Minibinder mutations against an Fe/B12 periplasmic-binding protein

A surface that mixes arginines, acidic residues and aromatic rings poses an awkward chemical problem: a charge that suits one patch can be repelled by the next, while the rings offer room for nonpolar packing. Such a site, on an Fe/B12 periplasmic-binding domain-containing protein from Gammaproteobacteria, was the target of a 66-residue helical minibinder. All structures and effects described here came from computation, not experiment.

Target sequence: MSFTCRGFRQWGAALLLLAVAGSSQAGQARTIEHAFGETHIDGAPQRIVSLYQGATDTAVALGIEPVGVVESWTEKPMYRYLRDGLSDDVQYLGLETQPDLESVAWLAPDLIVGARYRHEAVYPLLSRIAPTVVPDTSYDFKAMLALMGEATGRERRAQALLDDWEARVADFRRQAKVKLGDAWPQTVAVVRFRSDHARLYHEGFASSILDELGFQHPDTQQQSGWGIKLTSRESIPALDADVIFVFMREEDPAVIETYRQWTQHPLWQNLEAARQGRVYRVDPVIWSMGAGILAANRLLDELYAHYGLEPGRDTQE

Starting binder: DFYDAIEKEIDKYVEDQDDKEYLYPFFKKADKITDRDELKEFFRKFFKEMFDDEEAKELMKVLDSQ

Each mutant was built on the best design so far, called the template, and compared with it. Mutations always refer to the binder.

1. Y13E, D16A and E21R on the binder: predicted binding down against the template. Y13 had only grazed target R194, but loop residue D16 had formed a salt bridge with target R192, and E21 in helix 2 had hydrogen-bonded to target S138. Alanine cannot form that bridge, and arginine reverses the charge at 21. The mutant had no reliable pose, so these remained possible causes only.

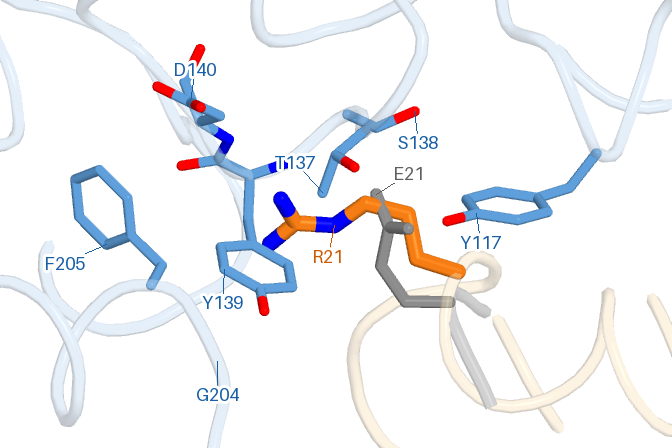
E21R laid onto the template's pose near target T137, S138 and Y139, with the old side chain gray, the new one orange and target residues blue. Only one of the repeated predictions is pictured each time, with dashes for its possible hydrogen bonds; the text goes by what most predictions agree on, which may be fewer bonds.

2. Given K8G and E21R, the model expected diminished binding. K8 in helix 1 had hardly reached target Q98, whereas E21 had lain against target T137, S138 and Y139. The recurrence of E21R cast suspicion on it, but glycine can also destabilize a helix, and the new pose was too uncertain to interpret.

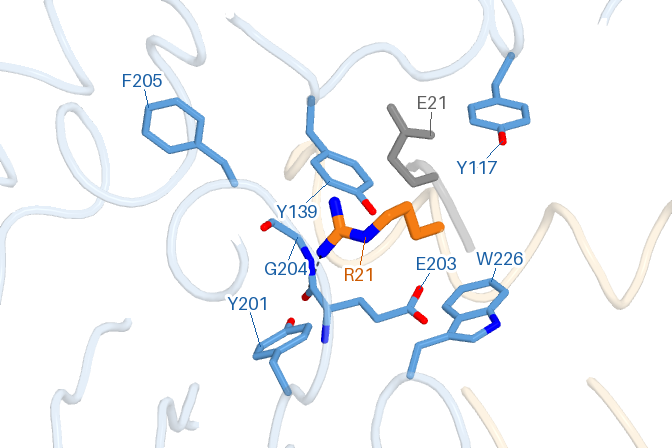
E21R with target Y117, Y139, E203 and F205.

3. With E15P, the template was predicted to be roughly matched as a binder. Loop residue E15 had made a backbone hydrogen bond to target W73 and a salt bridge to target R249. Proline cannot keep the bridge, which hinted that it was dispensable, although the mutant could not be placed with confidence. The template was retained.

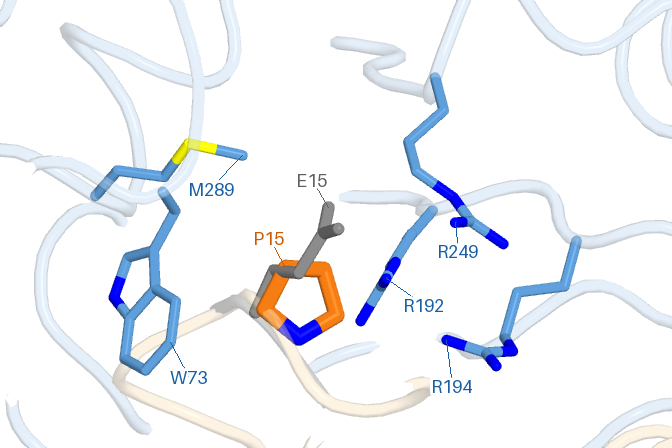
E15P with target W73, R249 and M289.

4. Once D19Y, E49Y and D52H were introduced, binding was expected to decrease. D19 in helix 2 and E49 in helix 3 had paired with target R192 and R199, respectively, and loop residue D52 had hydrogen-bonded to target S195. Removing acids from this arginine-rich face was a plausible cost, but no dependable pose emerged to test that idea.

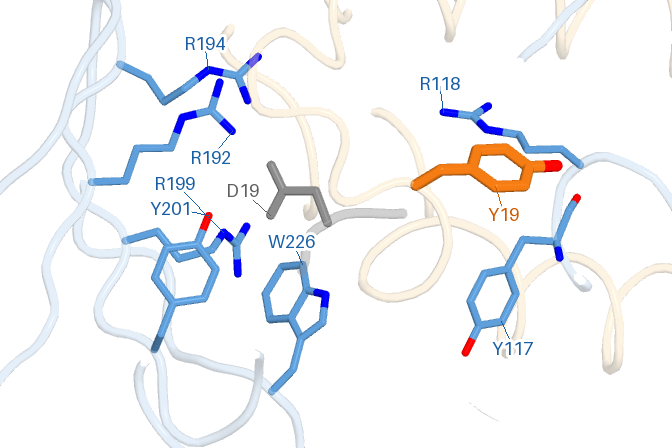
D19Y laid onto the template's pose near target R192, R199, Y201 and W226.

5. K28S and F51Y on the binder: computed binding down. K28 in helix 2 had formed a salt bridge with target E120, which serine cannot replace. Loop residue F51 had bonded to target K229 through its backbone, so any effect of the added hydroxyl may have been indirect. The mutant's placement was uncertain.

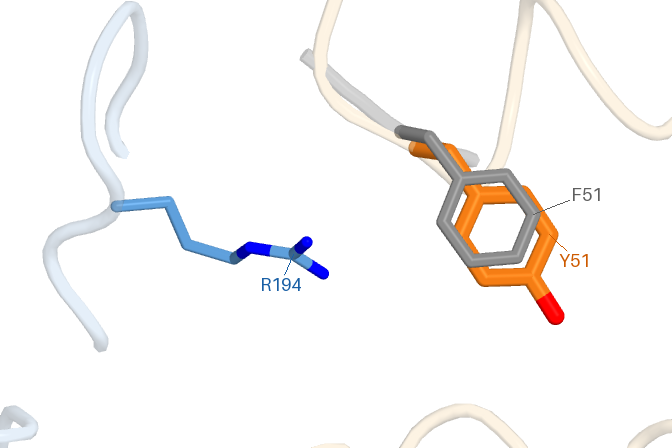
F51Y with target R194.

6. Given D19S and F51E, the model expected weaker binding. Serine removed the charge with which D19 had engaged target R192, and shortened its reach toward target Y201. Glutamate put a charge at 51, where the phenyl ring may have supported the binder's own fold. Without a trustworthy pose, the causes could not be separated.

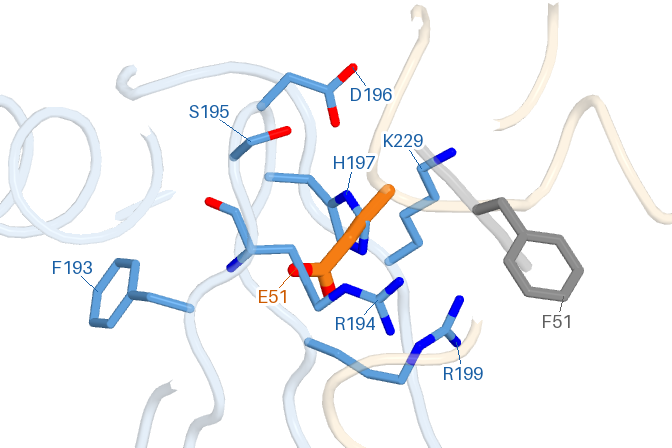
F51E laid onto the template's pose near target R194, D196 and K229.

7. With Q17E and Y24L, the template was predicted to remain the better binder. In helix 2, Q17 had rested against target A291, while Y24 had packed on target R116 and Y117 and hydrogen-bonded to target R116 and E120. Leucine lacks both ring and hydroxyl, and glutamate added charge at a partly nonpolar contact. Either could have mattered; the pose was again unresolved.

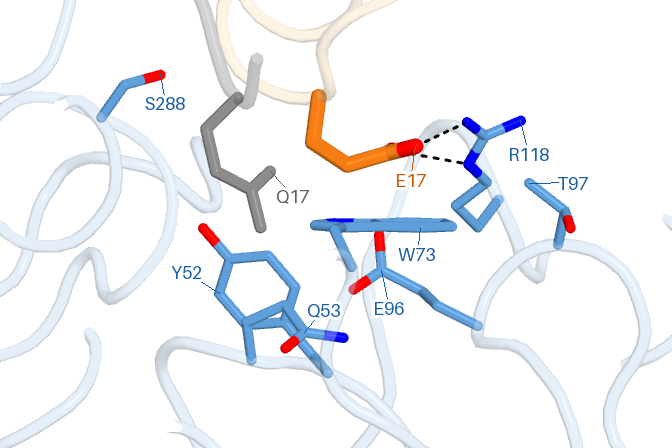
Q17E with target W73, E96, R118 and S288.

8. Once D18T and D53K were introduced, binding was expected to increase greatly. At 18 in helix 2, threonine kept the packing on target G204 and added target Y201, though this model lacked the aspartate's hydrogen bond to the target F205 backbone. At 53 in helix 4, lysine kept the backbone hydrogen bond to target D196 and ended a close approach of like charges. Binder D19 also gained packing on target W226. Better packing and reduced repulsion were both reasonable explanations, but neither mutation was tested alone. This mutant became the template.

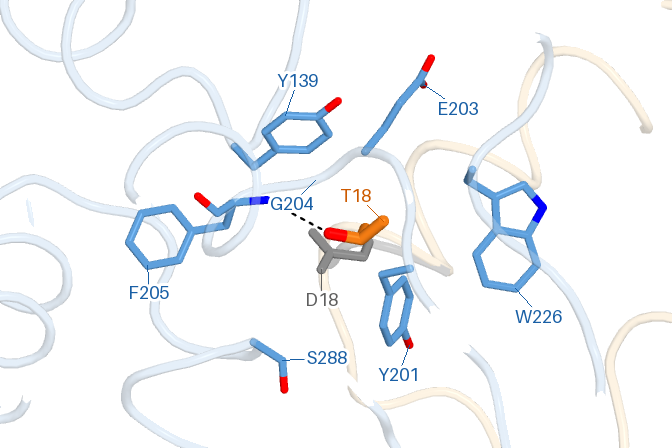
D18T with target Y201, G204 and F205.

9. K8L on the binder: predicted binding flat. K8 had no persistent target contact, and leucine packed against target Q98. Binder D11 gained a hydrogen bond to target T97, while binder D52 lost contacts with target S195 and H197. The new peripheral contact apparently offered little net benefit, and the template stayed.

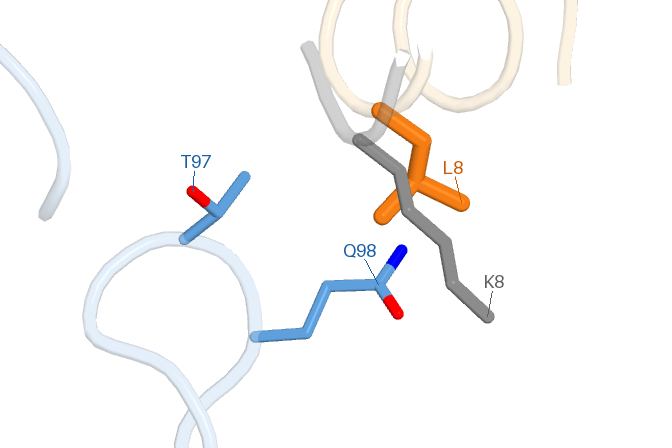
K8L with target T97 and Q98.

10. Given Q17V, the model expected improved binding. Glutamine had hydrogen-bonded to target Y117 and packed on target M289 and A291. Valine gave up the Y117 bond but packed on target S138, Y139 and A291, keeping the backbone-to-backbone hydrogen bond with target S288. This single mutation suggested that the pocket preferred a compact nonpolar side chain to a longer polar one. V17 was carried forward.

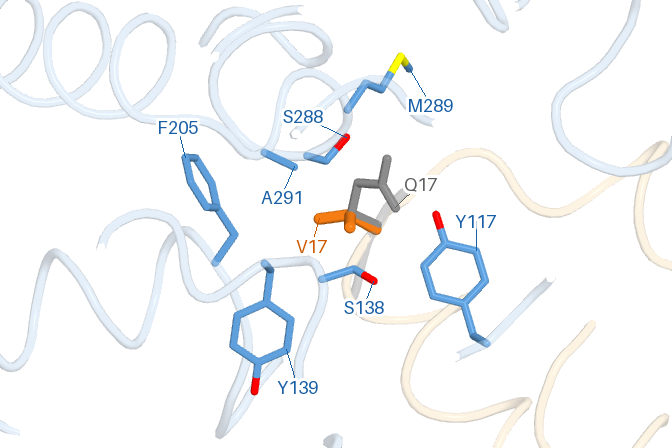
Q17V with target S138, Y139, S288 and A291.

11. With M50Y, the template was predicted to be about equalled. Methionine in helix 3 had packed on target W226, and tyrosine extended that contact to target R199. Binder D16 gained bonds to target R192 and S288, but binder E21 lost its salt bridge to target R116 and some packing. Gains and losses may have cancelled, and the mutation was not adopted at this step.

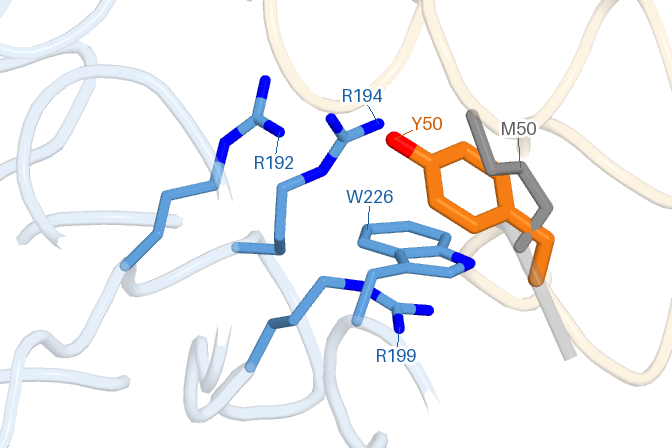
M50Y with target R199 and W226.

12. Once T18K and K20E were introduced, binding was expected to fall sharply. In the template, T18 had packed on target Y201 and G204 and hydrogen-bonded to the target F205 backbone. Lysine kept Y201 and reached target E203, but lost the G204 and F205 contacts. At 20 in helix 2, glutamate gained a salt bridge to target R118, but replaced the bridge to target E96 with a like-charge approach. The pose shifted, and binder V17 lost its backbone bond to target S288. A long side chain at 18, the reversed charge at 20, or both may have displaced the helix.

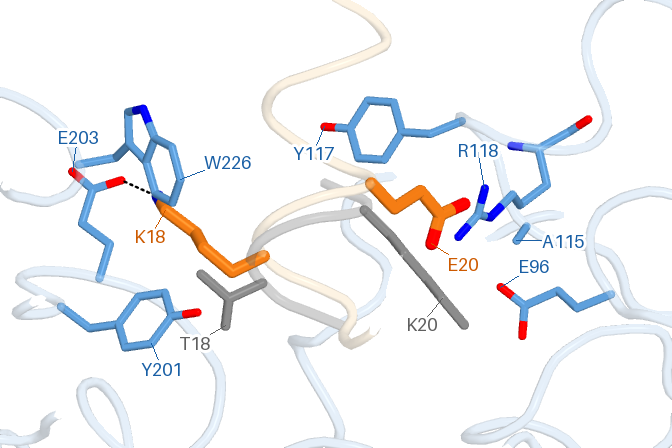
T18K and K20E with target E96, R118, Y201 and E203.

13. E15P, K20A and F51L on the binder: modelled binding down. Proline kept packing on target W73 but lost target R249 and M289. Alanine still touched target Y117 but gave up the salt bridge to target E96, and leucine preserved the backbone bond to target K229. Binder E21 also lost contact with target S138. Since E15P alone had seemed neutral on the starting design, the lost lysine or phenylalanine was the likelier cause.

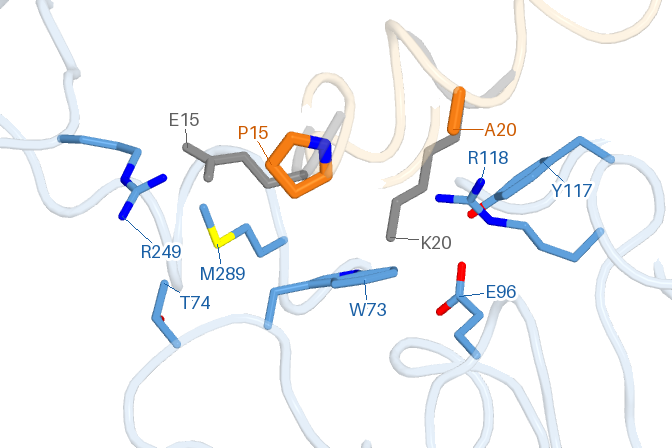
E15P and K20A with target W73, E96, Y117 and R249.

14. Given E15P, M50Y and D52T, the model expected stronger binding. Proline packed on target W73 and M289 without the R249 salt bridge, and tyrosine lay against target R199 and W226. Threonine lost the hydrogen bond to target S195 but kept packing on target D196, now without charge repulsion. Binder D16 gained a salt bridge to target R192. E15P and M50Y had each seemed neutral alone, which pointed to D52T or to a combined effect, though D52T was never isolated. All three were kept.

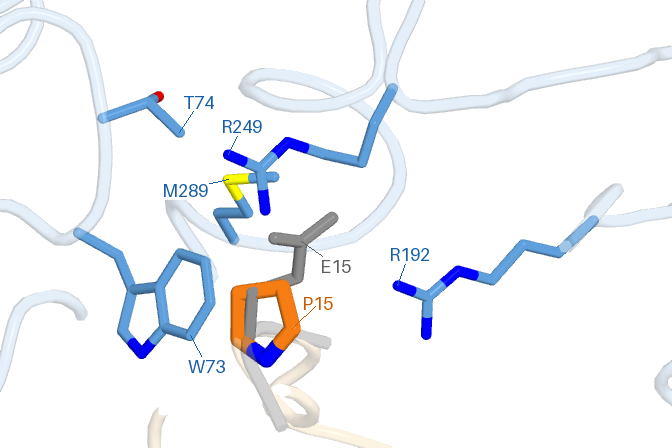
E15P with target W73, R249 and M289.

That mutant was the best design overall, carrying E15P, Q17V, D18T, M50Y, D52T and D53K. It had a confidently modelled interface and was predicted to bind far better than the starting binder.

Final binder: DFYDAIEKEIDKYVPDVTDKEYLYPFFKKADKITDRDELKEFFRKFFKEYFTKEEAKELMKVLDSQ

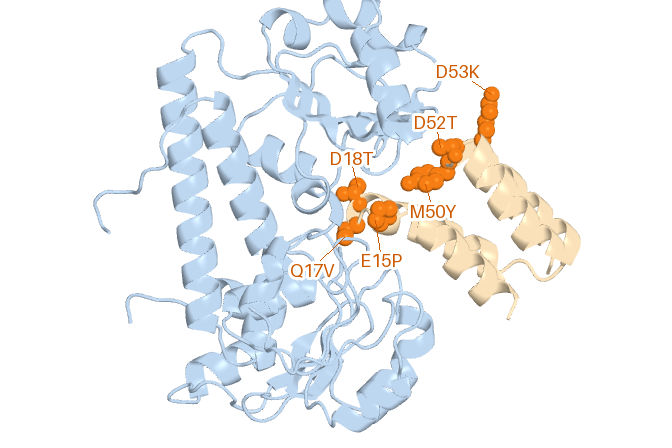
The final complex, with the target pale blue, the binder pale orange and the side chains that differ from the start as orange spheres.

The predictions favored an interface centered on binder helix 2 and the loop before it. The clearest preference was for compact, nonpolar valine at 17, against target S138, Y139 and A291. Small, uncharged threonine appeared to suit 18, beside target Y201 and G204. Around them, the best design kept acids at 16, 19 and 21, facing target R192, Y201 and R116/S138, respectively. It also kept lysines at 20 and 28 for target E96 and E120, and tyrosine at 24 against target R116 and Y117. Mutants altering these retained residues all had weaker predicted binding, though always with several mutations at once.

At a second patch, the predictions favored threonine at 52 and lysine at 53 over acids beside target D196, again only in combinations. Phenylalanine stayed at 51, whose backbone bonded to target K229, while proline at 15 and tyrosine at 50 were tolerated. The changes the models suggested avoiding were charge reversal at 20 or 21, a long basic side chain at 18, loss of the acid at 19 and replacement of the phenylalanine at 51.